Ranking nanobody variants against a RelE/ParE family toxin

The target was a bacterial RelE/ParE family toxin from a type II toxin-antitoxin system, and the binder was a 125-residue nanobody.

Target sequence: MRIIWSPLAVDRASEIADYIAQDKPSAAEKWIDTVFSKVEQLKSSPEIGRIVPEIKDSQFRELIYGNYRIIYRIETKQISILTIRHGKQILPINEIRLQA

Starting design: QVQLQESGGGLVQAGGSLRLSCTTSGFTSPISQLSWFRQAPGEEREFVGAISVEDDRTYYADSVKGRFTISRDNAKNTFYLQMNSLKTEDTAVYYCAADAYDEDLAEYGFTDTYWGQGTQVTVSS

Here is the predicted structure of the unmutated complex.
Amino acid sequence: MRIIWSPLAVDRASEIADYIAQDKPSAAEKWIDTVFSKVEQLKSSPEIGRIVPEIKDSQFRELIYGNYRIIYRIETKQISILTIRHGKQILPINEIRLQA
Amino acid sequence: QVQLQESGGGLVQAGGSLRLSCTTSGFTSPISQLSWFRQAPGEEREFVGAISVEDDRTYYADSVKGRFTISRDNAKNTFYLQMNSLKTEDTAVYYCAADAYDEDLAEYGFTDTYWGQGTQVTVSS
């Protein structure tokens, strides 16, 4: 399956990496590399993430990386990376459903 | 030294059951998640299921949902994969994995993944 990054997901990843880089540039690099590596696993294992509890729709899944949630949607021929959020943030469910 | 050790693999007939164990030791930082993966010959490693240490929530790949169950015993630093209604397609090397918070970067929410060496499960028809 093909991996598609939404513009929002790209923006969120950049924002998080920039925030970490203000303190530790090498940690930001490790974070971004790990996120890409975990997302690559979805090509062969789309169901590796759990169903997003807030949405309760089996198409919407999340990868957990420490305190971060990588929200994605399983589609017929692709996987859409919708956003990345800190575990304490409230998910904007309607906006997530409208993406990819 | 961080170690994950799988046990309980073997040969079983289709329709049978098998329980795998993974014992963890040597972790100096908290484990956040425990997982099972499998790899058949010539294929990429495939997710089987996981348990979140914080709340004991479990989740599974669709191919095993309803047949496999993950549980853990905190007193023994061991977690389990109970495999029921086994199919020949379940034949693989099974690996346990642990995500643990990084000693230096935990404040940023980083975890590192540690792997066991694997145990063979063979399901005969």

All structures and binding changes described here were predicted by computation, not observed in experiments. Residues are numbered sequentially along each chain, not by an antibody scheme.

In the starting design, CDR3 lay against a helical face of the target. Binder Y108 touched target I20 and D23, binder F110 rested on target A27, K30 and W31, and binder D102 and D112 formed salt bridges with that same lysine. Binder Y101 and G109 hydrogen-bonded to target N67. On another target loop, framework residues F37 and F47 covered target I48, while Y59 of CDR2 lay over target G49 and R50.

1. The first trial made D55S in CDR2, where the aspartate only grazed target R50. My read on the prediction: probably a loss in affinity relative to the start. The variant could not be placed reliably on the target. Losing a negative charge near the arginine may have mattered, though so faint a contact explained little.

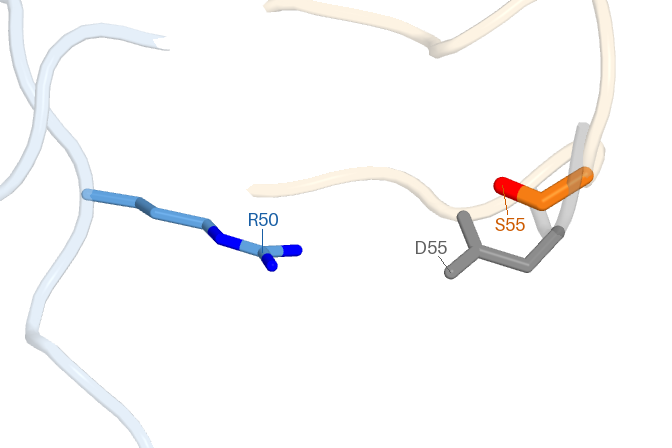
Binder mutation D55S beside target R50, with the old side chain gray, the new one orange and target residues blue. Each close-up shows one of several predicted models, with close polar atoms joined by dashes; the description keeps to bonds found in a majority of the models.

2. E54D shortened a CDR2 glutamate that had no lasting contact with the target. Under this mutation, predicted binding was essentially unaffected, and the starting design was retained. The aspartate found no partner either, which was consistent with a neutral swap.

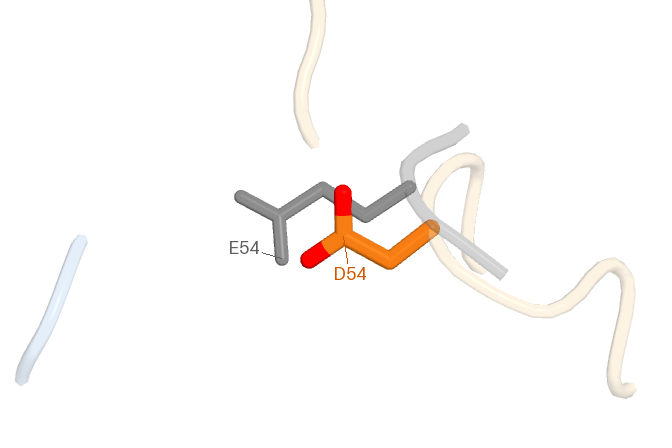
Binder mutation E54D, with no target residue near enough to draw.

3. D55Y put an aromatic ring in place of the CDR2 aspartate near target R50. There was reason to expect weaker binding, so it was dropped. No dependable pose emerged. Since both a small and a large neutral residue fared worse, charge seemed a likelier cause than size.

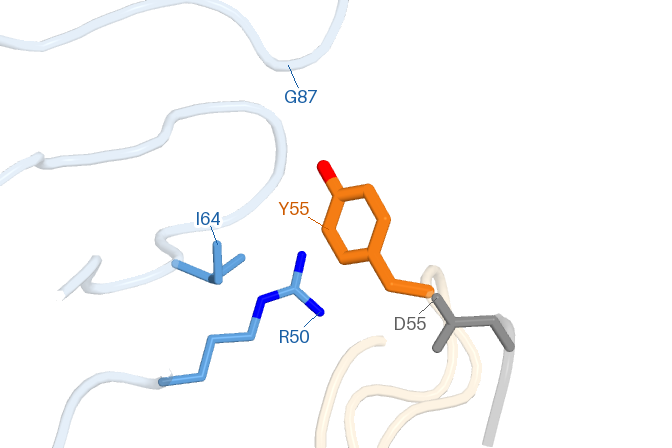
Binder mutation D55Y, laid onto the earlier design's pose, with target R50, I64 and G87.

4. F110L changed the CDR3 phenylalanine that rested on target A27, K30 and W31. The prediction read as a large gain in affinity, and this became the best design so far. Leucine kept target K30 and W31 and exchanged A27 for Y65. Binder Y108 gained packing against target K24 and A27, and binder Y101 against target N67. The smaller side chain probably let the whole loop settle closer.

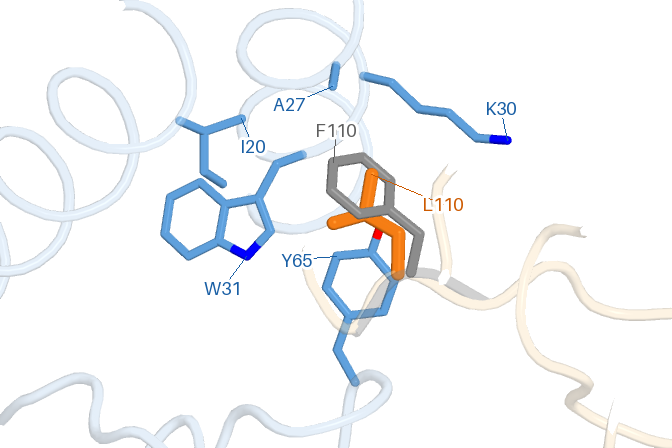
Binder mutation F110L among target I20, A27, K30, W31 and Y65.

5. G109Y and T111N were paired in CDR3. The glycine had shared a backbone-to-backbone hydrogen bond with target N67, and the threonine had touched target G66 and bonded to its backbone. Under the pair, modelled binding was far worse, and neither was kept. With no reliable pose, the damage could not be traced to particular contacts.

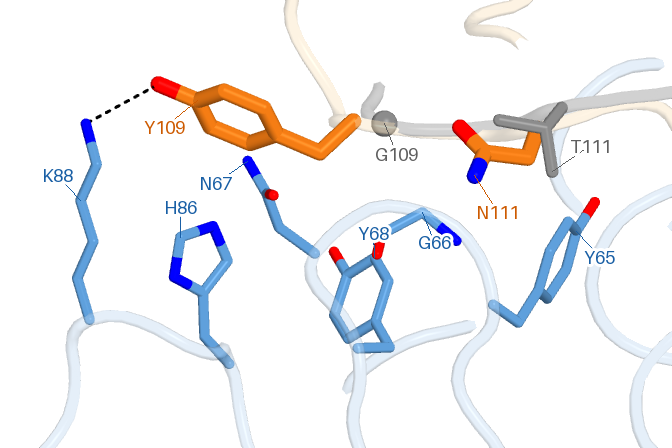
Binder mutations G109Y and T111N with target Y65, G66, N67 and Y68.

6. G109E added an acidic side chain to the CDR3 glycine bonded to target N67. There was reason to expect much weaker binding, and glycine stayed. Glutamate hydrogen-bonded to target N67 and H86, but the backbone pairing disappeared, as did the bonds from binder Y108 to target Y68 and binder T111 to target G66. Making room for a side chain apparently shifted the loop.

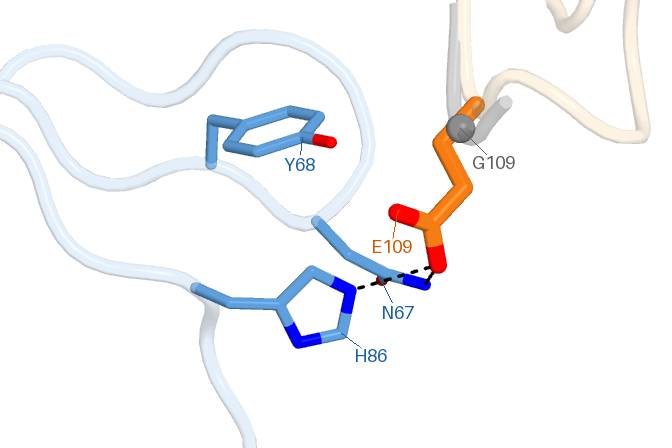
Binder mutation G109E with target N67, Y68 and H86.

7. L110V and T111Y altered the CDR3 leucine lying on target K30, W31 and Y65 and the threonine bonded to target G66. My read: probably a large loss in predicted affinity, so both were discarded. The model gave no trustworthy placement. Valine may have been too short or tyrosine too bulky, but neither was tested alone.

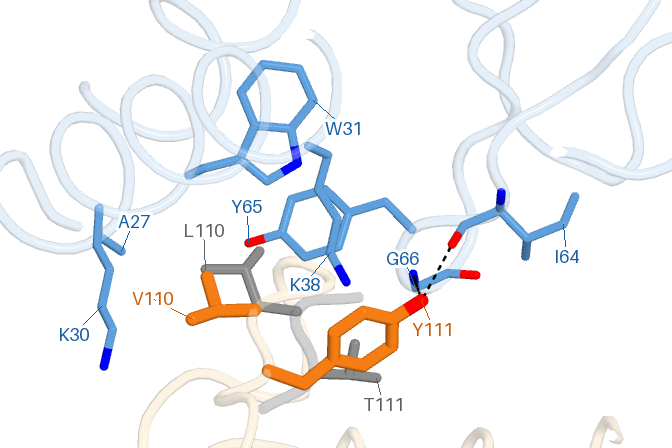
Binder mutations L110V and T111Y with target K30, W31, Y65 and G66.

8. G109Y was tried alone, again replacing the backbone partner of target N67. Under this mutation, computed binding was far worse than for the best design so far. The ring lay against target N67 and H86, but the backbone bond was gone, and binder Y101 lost its packing on target N67. Tyrosine here could therefore have been enough to explain trial 5.

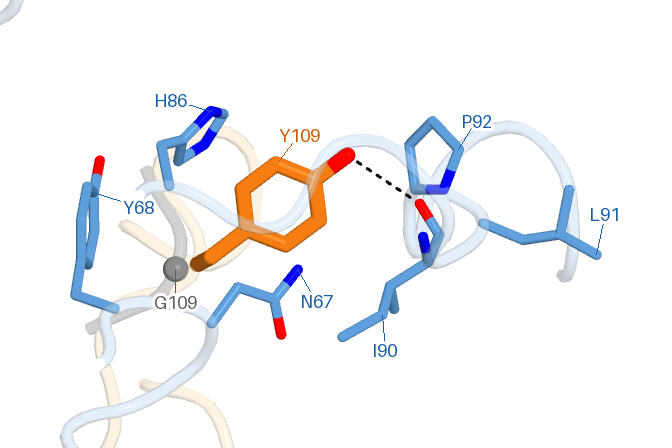
Binder mutation G109Y with target N67, Y68, H86 and nearby residues.

9. T113Y enlarged a CDR3 threonine that just brushed target K38. Binding was expected to be neither stronger nor weaker, and the mutation was not carried forward. Tyrosine made no steady contact. Elsewhere, binder D55 and D99 gained salt bridges with target R50 and K38, while binder E44 and T111 lost hydrogen bonds, so the shifts may have cancelled out.

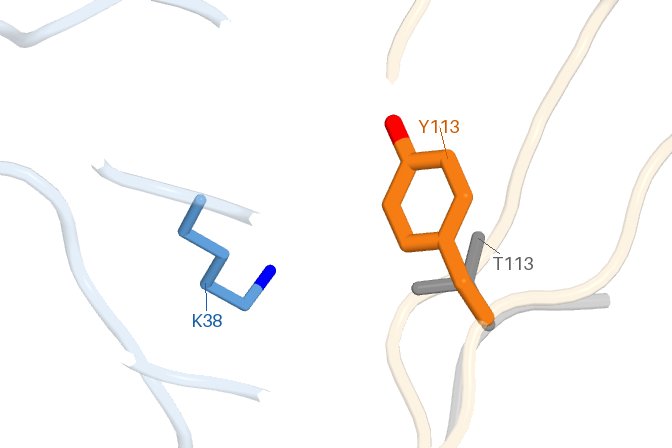
Binder mutation T113Y beside target K38.

10. L105D and T113I changed a CDR3 leucine resting on target K24 and A27 and the threonine near target K38. The prediction suggested no real difference, and neither was kept. Aspartate formed a salt bridge with target K24, while isoleucine had no stable partner. The charge pair plausibly made up for the lost hydrophobic contact.

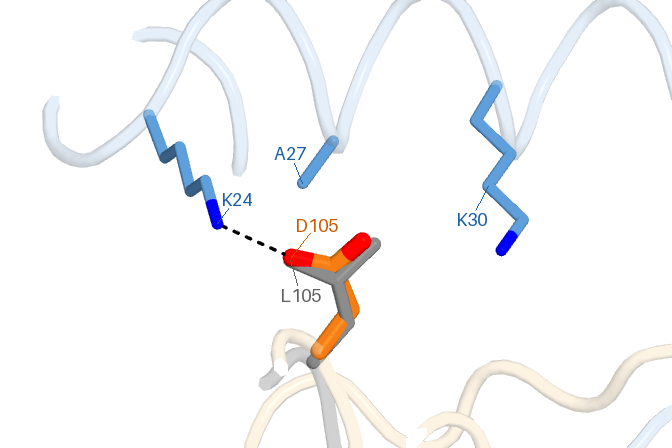
Binder mutation L105D with target K24, A27 and K30.

11. G109N placed a modest polar side chain where the CDR3 backbone met target N67. Under G109N, predicted binding was far worse, and it was set aside. No pose was convincing. Acidic, aromatic and amide replacements had all fared badly, suggesting that the loop needed glycine's small size or backbone freedom.

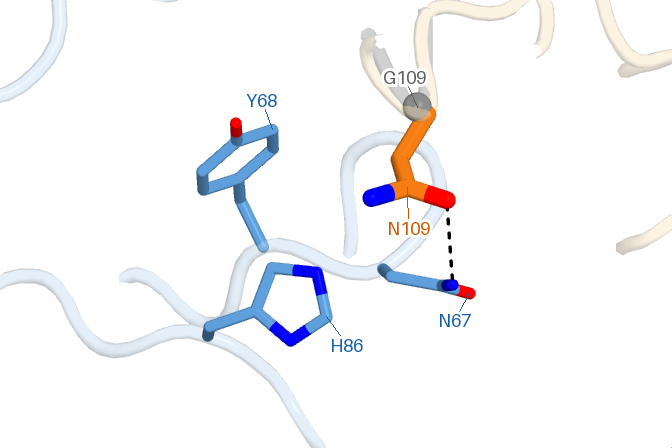
Binder mutation G109N with target N67, Y68 and H86.

12. D99E and L110I were combined in CDR3. The aspartate had lacked a steady partner, and the leucine had touched target K30, W31 and Y65. There was reason to expect stronger binding, and the pair entered the best design so far. Glutamate formed a salt bridge with target K38, probably through its longer reach, while isoleucine touched target A27, K30 and W31. In CDR2, D55 gained a salt bridge with target R50, and Y59 engaged target I48. Neither mutation could be credited alone.

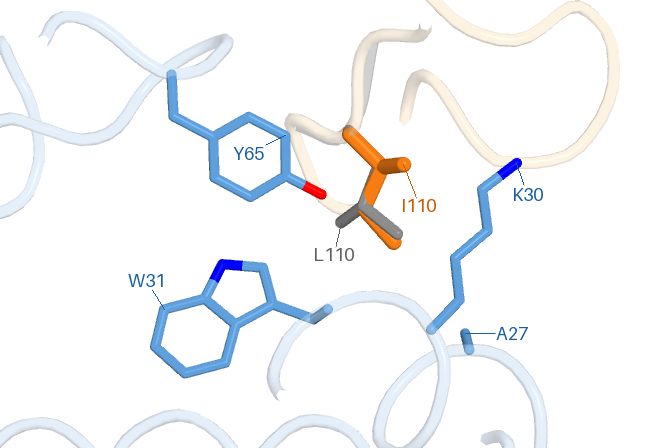
Binder mutation L110I with target A27, K30, W31 and Y65.

13. Q33L changed a CDR1 glutamine that skimmed target I64, and R57D reversed a CDR2 charge close to target R50. My read: probably a gain in modelled affinity, and both were carried forward. Leucine packed against target I64 and aspartate paired with target R50, although binder Y59 lost its contacts with target I48. Better hydrophobic packing and repulsion turned into attraction could each have contributed.

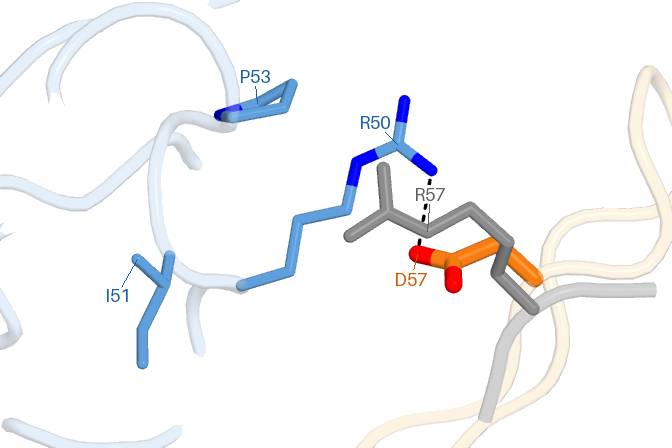
Binder mutation R57D with target R50, I51 and P53.

14. T111Q and T113L replaced two CDR3 threonines, the first lying on target G66 and the second scarcely reaching target K38. Under these mutations, predicted binding was far worse, and both were dropped. Glutamine engaged target Y65 instead, and leucine grazed target Q41. Losses included the bond from binder Y101 to target N67 and a salt bridge that binder E54 had by then formed with target K88. Position 113 had tolerated other residues, making T111Q the likelier cause.

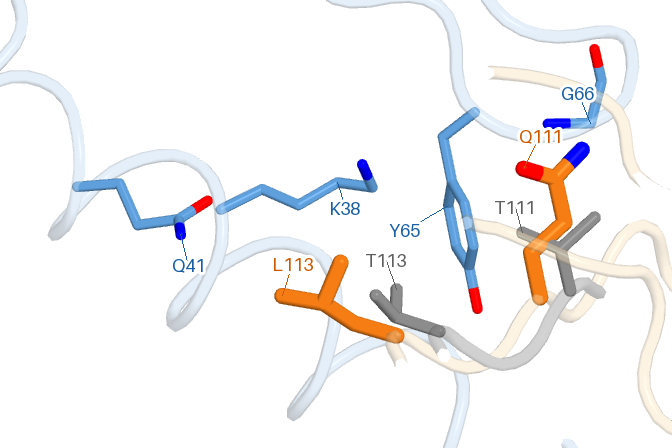
Binder mutations T111Q and T113L with target K38, Q41, Y65 and G66.

15. I110W and D112Q changed the CDR3 isoleucine on target A27, K30 and W31 and an aspartate paired with target K30. There was reason to expect much weaker binding, so neither was retained. Tryptophan touched the same three residues, but glutamine lost the salt bridge, and binder Y108 came away from target K24 and A27. Crowding, lost charge or both may have been responsible.

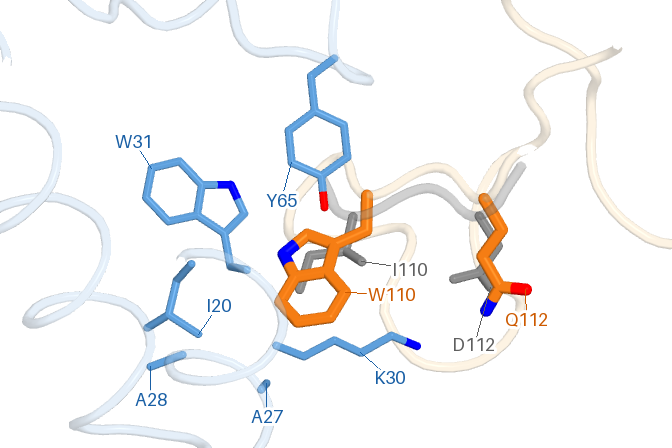
Binder mutations I110W and D112Q with target A27, K30, W31 and nearby residues.

16. Y59L replaced the CDR2 tyrosine spanning target G49, R50 and I64, and E107F replaced a CDR3 glutamate near the like-charged target D23. The prediction pointed to a large loss in affinity, and the pair was discarded. Leucine no longer reached target I64, phenylalanine hardly met target Y19, and binder E44, F47 and E54 each lost a contact. Any relief of repulsion was apparently outweighed, though the two effects were not separated.

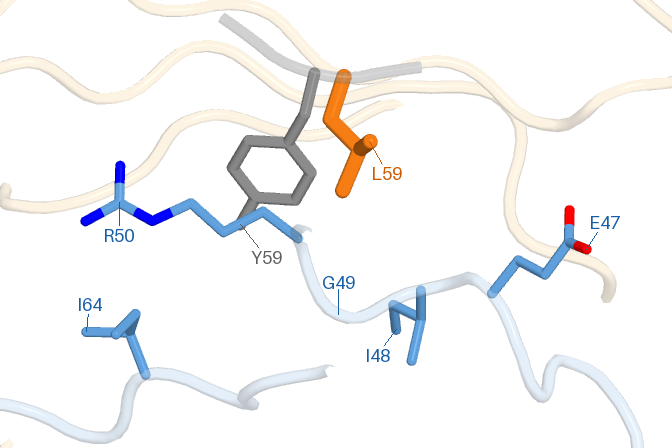
Binder mutation Y59L with target E47, I48, G49, R50 and I64.

The best design overall came from trial 13. It differed from the start by Q33L, R57D, D99E and F110I, and was predicted to bind far better, with a confidently modelled interface.

Final design: QVQLQESGGGLVQAGGSLRLSCTTSGFTSPISLLSWFRQAPGEEREFVGAISVEDDDTYYADSVKGRFTISRDNAKNTFYLQMNSLKTEDTAVYYCAAEAYDEDLAEYGITDTYWGQGTQVTVSS

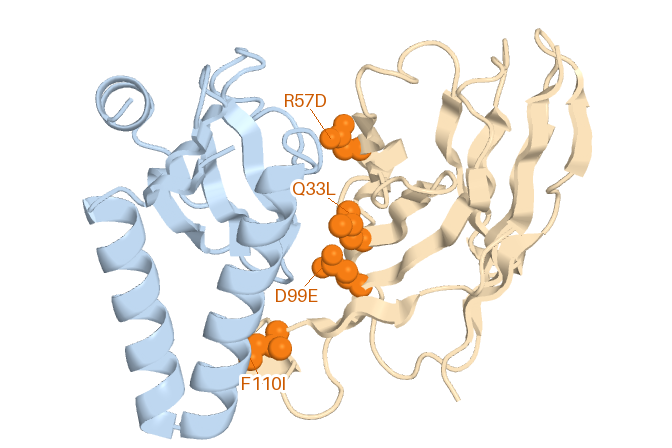
The final complex, with the target pale blue, the binder pale orange and side chains that differ from the start as orange spheres.

Against this target, the predictions favored a closely fitted CDR3: glycine at 109 pairing with the backbone of target N67, leucine or isoleucine at 110 against target K30 and W31, and probably threonine at 111. Binder Y101 and Y108 and framework F37 and F47 also carried contacts, but were never varied. Around this core, the favored design set acids against the target's basic residues: binder D55 and D57 at target R50, E54 at target K88, E99 at target K38, and D102 and D112 at target K30. Binder L33 and Y59 covered target I64. The predictions argued against a side chain at binder position 109, a neutral residue at 55 and an aromatic ring at 110, and, less certainly because the mutations came in pairs, against enlarging T111, shrinking Y59 or neutralizing D112.